Researcher: How does a nanobody grip a site where exposed tryptophan and isoleucine side chains lie among charges of both signs? The target is a bacterial protein with a putative restriction endonuclease domain.

Target sequence: MNQIAARLLPDGLEPAWDIARLFPPQGGWSEEEYLSLPGNHLTEFDHGRVEVLEMPSESHQLLVAALYRALMAFVGVSRLGTVLFAPFPVKLWEGKLREPDIVFMRREHAERRHDKYWQGADLVMEVMSTDDPKRDRETKRREYAIAGIPEYWLVDPTRQTITVFILAADADCYTVRGVYGCGQEAAAESLPGFVIDVRALFENDL

Starting nanobody: QVQLVETGGGLVQPGGSLRLSCTASGFTSDNYIMTWYRQAPGKQRELVAVINTRNGASNYTDSVRGRFTISRDNTKNMVYLQMNSLKPEDTAVYYCNVDTSDSWGQGTQVTVSS

Predicted structure:
Amino acid sequence: MNQIAARLLPDGLEPAWDIARLFPPQGGWSEEEYLSLPGNHLTEFDHGRVEVLEMPSESHQLLVAALYRALMAFVGVSRLGTVLFAPFPVKLWEGKLREPDIVFMRREHAERRHDKYWQGADLVMEVMSTDDPKRDRETKRREYAIAGIPEYWLVDPTRQTITVFILAADADCYTVRGVYGCGQEAAAESLPGFVIDVRALFENDL
Amino acid sequence: QVQLVETGGGLVQPGGSLRLSCTASGFTSDNYIMTWYRQAPGKQRELVAVINTRNGASNYTDSVRGRFTISRDNTKNMVYLQMNSLKPEDTAVYYCNVDTSDSWGQGTQVTVSS
């Protein structure tokens, strides 16, 4: 990795976040440089550009934690695979990496797991932030379809819904399995028997 | 080892069309996401289009959306980039690549000028 800003700092000084620590200019990052980036920020990669993501709120973290616990308990009992949560890069294709809130990889696909990234995923879940433009959501959904991810969950804290998207074999876009609100259960198609009580999720009672 | 050969470049006038082809050899069933990139002199390489050759899902960078179309022919192990309404800013060497390859072909030159 090139360290453009690898200047000697005076003893005892630690640089704060600033433009001088962005090694290559935006558009000039390699994937290897991105995966080797030190730091504690959520980041994504788009063909030479590093996007630094907004820090999550407590309410966002509570939803992610609840979903993670439920999914991990289900897949762990039956040894179905591995569940991780952000921050962790998921490579969609050469030069394109996302960091979804929750990712699952089937045991049969363990060869796709690497120490610094996973190549795709079998299930992805995203919890929307309050500032989540529709165009950005539609772009991400298309990208997950290109990557061939068979199931994608979008959790909307504002509407208190879970939308489950399914990518059928040979389909070039997702179809909506359902939009589930409080009083309903969201069910995974790719993990038969896994359900989330939508009211319990949003009331933090999972 | 996957080998990639790009063809179909050339000189065209603004508003013209070209069709680029990417032939992959050594391709396995695990190499199914294919991309087109371009690089102008003194510029960074940039994504143009991407396609999942198994399901046909595709996307484009904003500057080419609506003008370029990526497509596949799995019987020939070929991916195409149909470029319409070409502009001088589309002038570049065009490369294709696959999702697990660190190898690059020679590219094919596209020049748009009057």

Modeller: It has to cover the greasy patch while accommodating the charges. Initially, binder Ile33 and Val50 rest on target Trp93 and Ile146, while binder Tyr37, Asn52 and Asn55 hydrogen-bond to the target's backbone. Numbering is sequential along each chain. All structures and outcomes come from computing and comparing interfaces, not from measurement.

Researcher: Is the variant with proline in place of Val50, arginine in place of Ser58, proline in place of Thr100 and serine in place of Asp102 a stronger binder than the start?

Modeller: Yes, it is predicted to be stronger, and becomes the working design. In CDR2, Pro50 keeps valine's contacts, and the Arg58 backbone hydrogen-bonds to target Arg142. In CDR3, Pro100 gains contact with target Gln119, while Ser102 only grazes the surface. Binder Asn97, Asp99 and Trp104 also settle against target Glu94. No single swap can take the credit.

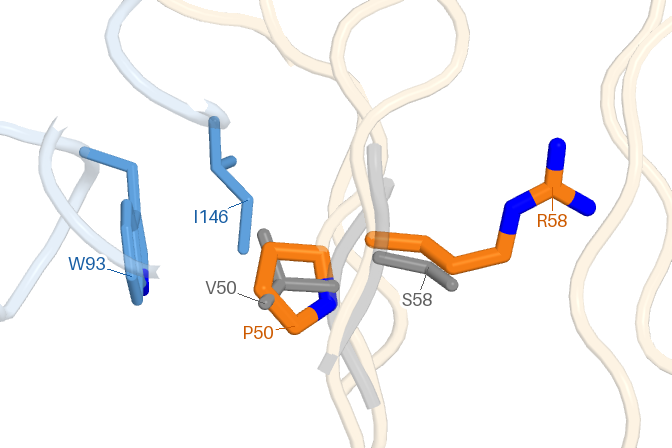
Proline in place of Val50 and arginine in place of Ser58, with old side chains gray, new ones orange, and target Trp93 and Ile146 blue. In every panel, a dashed line is a polar contact in that particular model; a bond that most other predictions lack is treated as absent in the text.

Researcher: Does glycine in place of Arg54 hurt binding?

Modeller: Yes, predicted binding suffers greatly, and no reliable complex emerges. This CDR2 arginine only brushes target Ala169, so its contacts don't explain the loss.

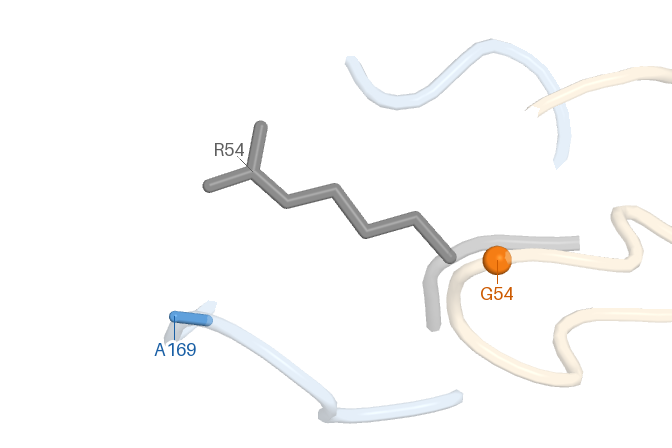
Glycine in place of Arg54, beside target Ala169.

Researcher: Does asparagine in place of Arg54 disrupt association?

Modeller: Yes, modelled association is severely disrupted, again without a dependable pose. Glycine's flexibility cannot account for both results. Arginine's charge may suit the nearby acidic target loop carrying Asp170 and Asp172, but that is an inference.

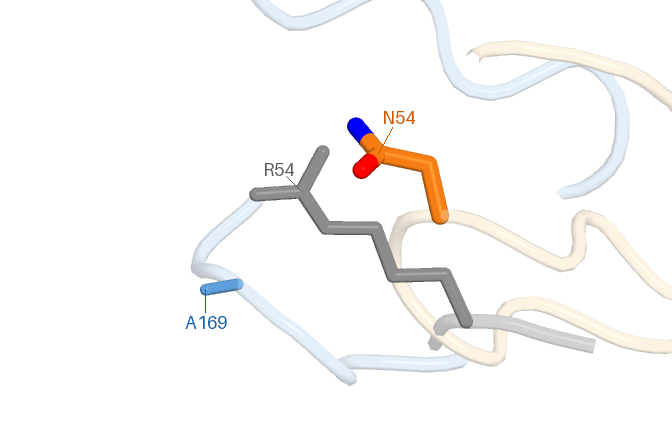
Asparagine in place of Arg54, beside target Ala169.

Researcher: With tyrosine in place of Asn52 and lysine in place of Ser102, is affinity lost or gained?

Modeller: Much predicted affinity is lost, and the binder's placement becomes uncertain. Asn52, in CDR2, lies against target Ile146 and hydrogen-bonds to its backbone. A bulky ring may not fit there, although the lysine could also contribute.

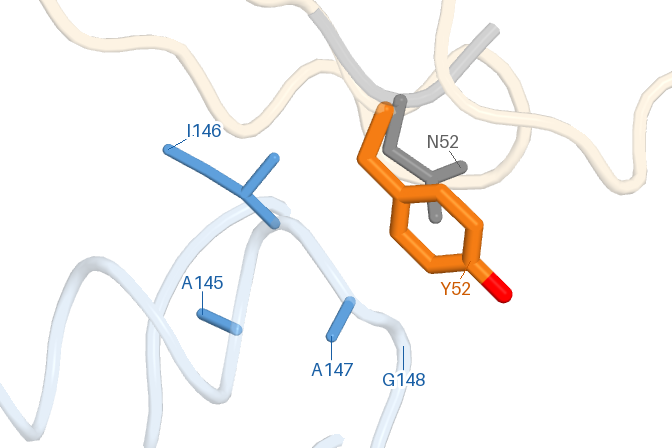
Tyrosine in place of Asn52, laid onto the earlier pose near target Ile146 and Ala147.

Researcher: Do leucine in place of Thr35, leucine in place of Asn55, asparagine in place of Ala57 and methionine in place of Asp99 make a stronger binder?

Modeller: No, it is predicted to be far weaker, with no trustworthy arrangement. In the working design, Asn55 hydrogen-bonds to the backbone of target Ala145, and binder Asp99 forms a salt bridge with target Lys91. Nonpolar side chains can do neither, but the swaps' effects cannot be separated.

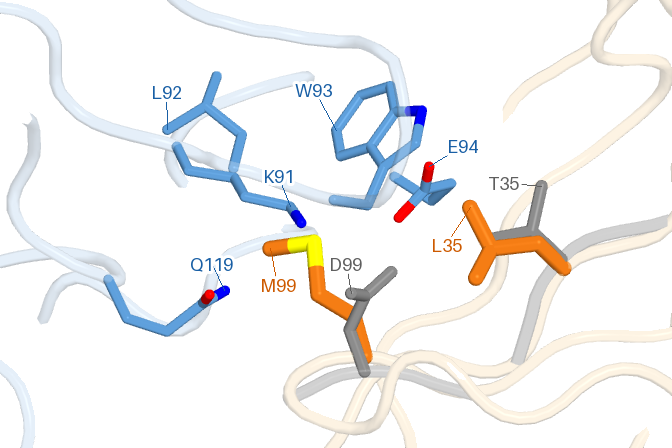
Methionine in place of Asp99 and leucine in place of Thr35, laid onto the earlier pose near target Lys91, Trp93 and Glu94.

Researcher: Do asparagine in place of Asp99 and arginine in place of Ser102 hurt binding?

Modeller: No, they help greatly in the prediction, and both join the working design. Asp99 pairs with target Lys91 but sits near the negative target Glu94. Neutral Asn99 gives up those interactions while staying on target Trp93. Arg102 adds a salt bridge to Glu94, despite approaching the positive Lys91. Better charge matching around that glutamate plausibly explains the joint gain.

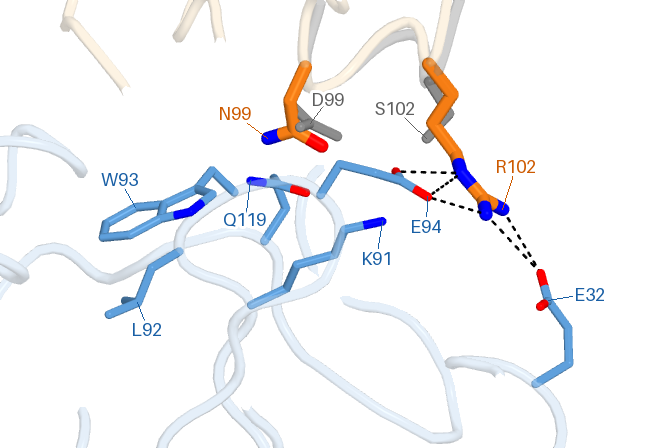
Asparagine in place of Asp99 and arginine in place of Ser102, with target Lys91, Trp93 and Glu94.

Researcher: Do leucine in place of Ile33 and phenylalanine in place of Asn59 disrupt association?

Modeller: Yes, computed association is badly disrupted, leaving no credible pose. Ile33, in CDR1, covers target Trp93 and Ile146, and Asn59, in CDR2, meets target Arg142. Either altered branching or a rigid ring could spoil the fit.

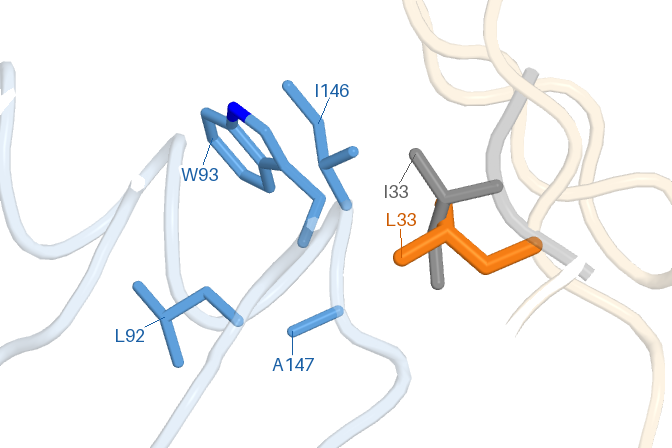
Leucine in place of Ile33, with target Trp93 and Ile146.

Researcher: Does the variant with just leucine in place of Asn59 lose or gain affinity?

Modeller: It gains predicted affinity, and the swap is kept. Leu59 retains the contact with target Arg142 and also reaches Trp93 and Ile146, probably burying more of the greasy patch. Elsewhere, the binder's framework Gln44 comes to rest on target Gly27.

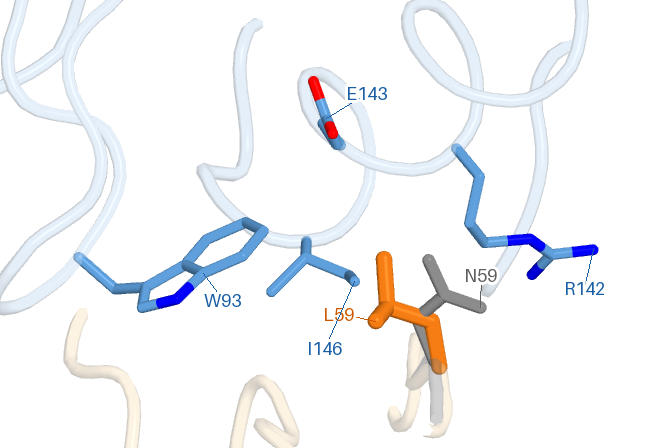
Leucine in place of Asn59, with target Trp93, Arg142 and Ile146.

Researcher: Is the variant with aspartate in place of Arg102 stronger than the working design?

Modeller: No, it is predicted to be about equivalent, so arginine stays. Arg102 bridges to target Glu32 and Glu94 but lies near target Lys91. Aspartate pairs with that lysine instead and lies near Glu94. Either charge seems to find both attraction and repulsion.

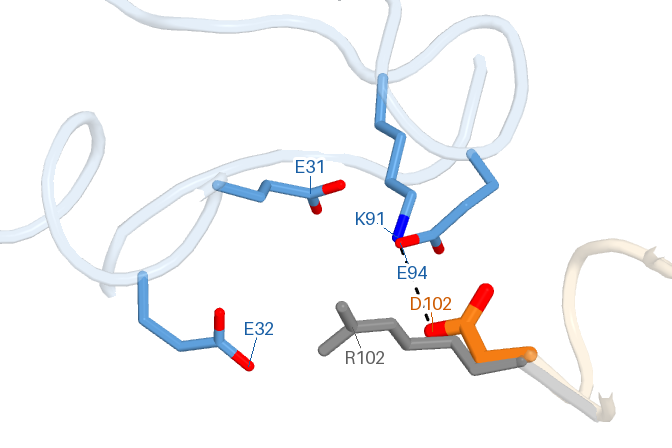
Aspartate in place of Arg102, with target Glu32, Lys91 and Glu94.

Researcher: Does leucine in place of Ala57 hurt binding?

Modeller: Yes, modelled binding is far worse. Leucine touches the same target residues as this CDR2 alanine: Ala145, Ile146 and Asp172. However, binder Ile33 and Pro50 lose target Ile146, and binder Asn55 loses target Ala171. The extra bulk appears to wedge the surfaces apart.

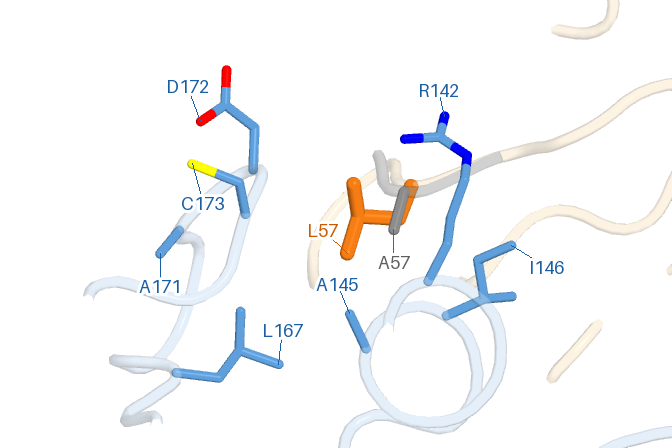
Leucine in place of Ala57, with target Ala145, Ile146 and Asp172.

Researcher: Is association disrupted by aspartate in place of Thr35, arginine in place of Asn52, glutamine in place of Arg58 and asparagine in place of Arg102?

Modeller: Yes, severely, and the prediction finds no convincing complex. Binder Asn52's hydrogen bond and Arg102's salt bridges depend on side chains that are now gone. Either loss might matter, as might the other swaps.

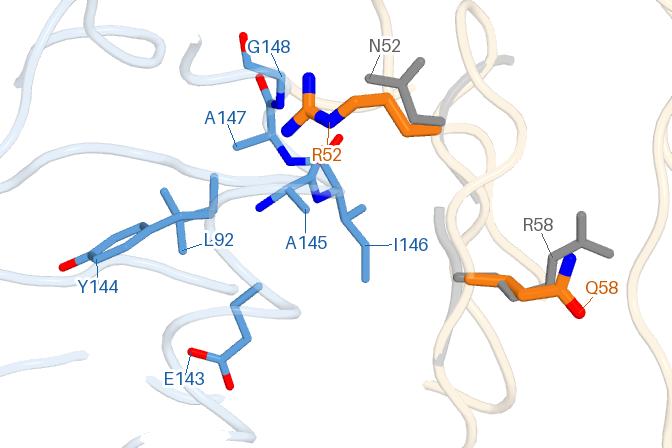
Arginine in place of Asn52 and glutamine in place of Arg58, laid onto the earlier pose near target Glu143 and Ile146.

Researcher: Is affinity lost or gained with threonine in place of Pro100?

Modeller: Predicted affinity is lost. Proline leans on target Gln119, whereas threonine meets target Glu94. Binder Arg58 gains a salt bridge to target Asp172, but binder Tyr37 and Asn97 lose their hold on Glu94, and binder Leu59 slips off target Ile146. Proline's rigidity may keep CDR3 in a shape that suits the wider interface.

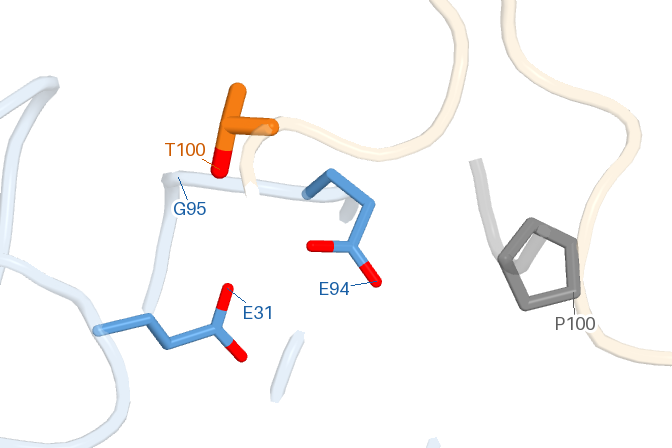
Threonine in place of Pro100, with the old binder laid onto the new pose near target Glu94 and Gly95.

Researcher: Is binding stronger with methionine in place of Ile33, tryptophan in place of Asn55, tryptophan in place of Leu59 and threonine in place of Asn99?

Modeller: No, it is expected to be much weaker, and the pose is unresolved. Binder Ile33, Leu59 and Asn99 all touch target Trp93, while binder Asn55 lies along target Asp170 and Ala171. Large rings may crowd these surfaces, though no individual cause is isolated.

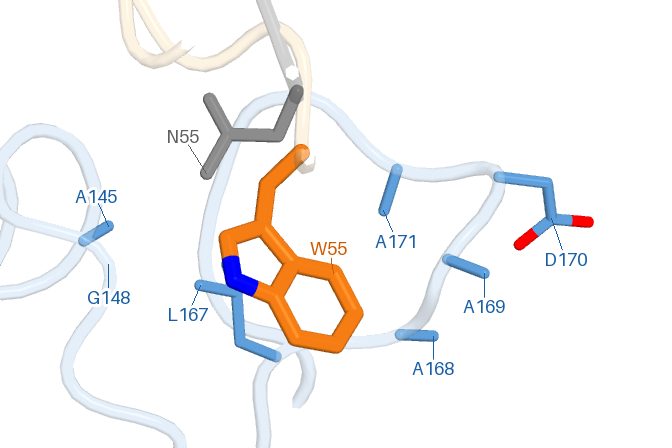
Tryptophan in place of Asn55, with target Ala145, Asp170 and Ala171.

Researcher: Do proline in place of Asn52 and leucine in place of Arg102 hurt binding?

Modeller: Yes, predicted binding falls sharply, with no settled placement. Proline cannot donate asparagine's hydrogen bond to target Ile146, and leucine cannot form salt bridges with the target's glutamates. Either could be responsible.

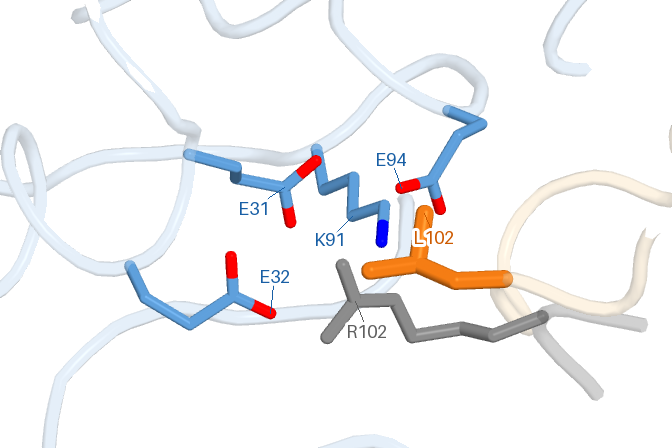
Leucine in place of Arg102, laid onto the earlier pose near target Glu32, Lys91 and Glu94.

Researcher: Do valine in place of Ile33, serine in place of Asn52, lysine in place of Arg58 and phenylalanine in place of Leu59 disrupt association?

Modeller: Yes, modelled association is heavily disrupted. Val33 and Lys58 keep their predecessors' contacts. Ser52 still touches target Ile146 but lacks the hydrogen bond, and binder Phe59 leaves the greasy patch, lying on target Thr139 and Arg142. Those losses are plausible causes, despite added contacts from binder Asn55.

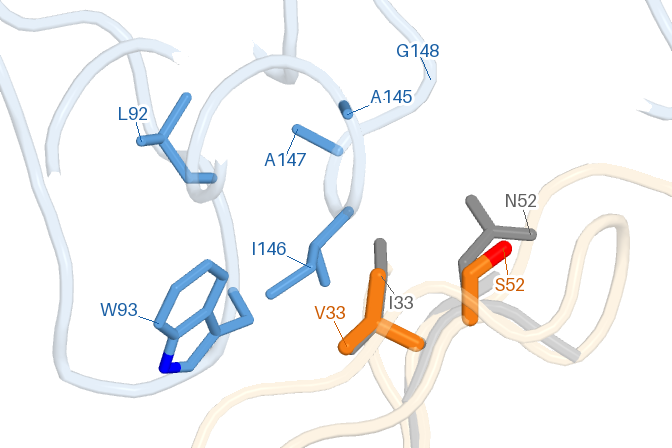
Valine in place of Ile33 and serine in place of Asn52, with target Trp93 and Ile146.

Researcher: With aspartate in place of Asn97 and tyrosine in place of Arg102, does affinity fall or rise?

Modeller: Predicted affinity falls steeply. Neutral Asn97, in CDR3, rests against target Glu94, whereas aspartate puts a like charge beside it. Tyr102 gives up arginine's salt bridges and finds no lasting contact. Together they probably turn attraction into repulsion.

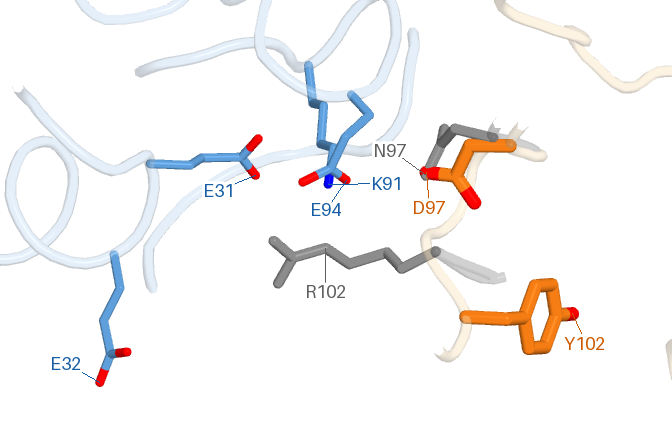
Tyrosine in place of Arg102 and aspartate in place of Asn97, with target Glu32 and Glu94.

Researcher: Which design is best overall?

Modeller: The working design carrying Pro50, Arg58, Leu59, Asn99, Pro100 and Arg102. It is predicted to bind far better than the start, with a confidently modelled interface.

Its sequence: QVQLVETGGGLVQPGGSLRLSCTASGFTSDNYIMTWYRQAPGKQRELVAPINTRNGARLYTDSVRGRFTISRDNTKNMVYLQMNSLKPEDTAVYYCNVNPSRSWGQGTQVTVSS

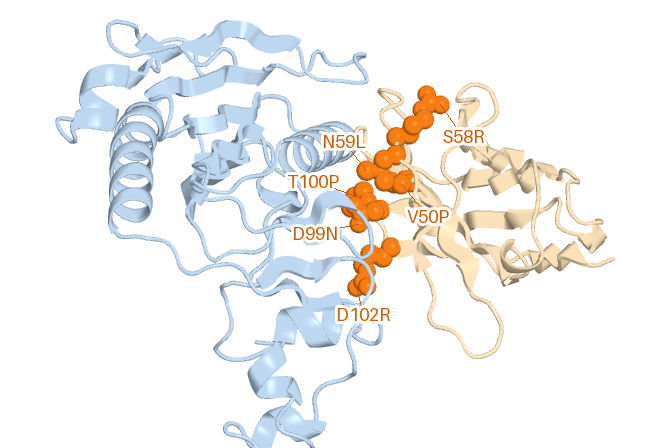
The final complex, with the target pale blue, the binder pale orange and side chains that differ from the start as orange spheres.

Researcher: What does this target want from a binder?

Modeller: The predictions favor moderately sized nonpolar side chains over target Trp93 and Ile146, supplied by binder Ile33, Pro50 and Leu59, with a small Ala57 alongside. They favor keeping binder Tyr37, Asn52 and Asn55, which hydrogen-bond to the target's backbone, along with Pro100 and, for less clear reasons, Arg54. Near target Glu94, they favor neutral amides at binder positions 97 and 99, with either charge tolerated at 102.

They argue against bulk at binder position 57, glycine or asparagine at 54, and threonine at 100. Aromatic rings at 59, acids at 97 or 99, and replacements for Ile33, Asn52 or Asn55 also look unfavorable, though that evidence comes only from combined swaps.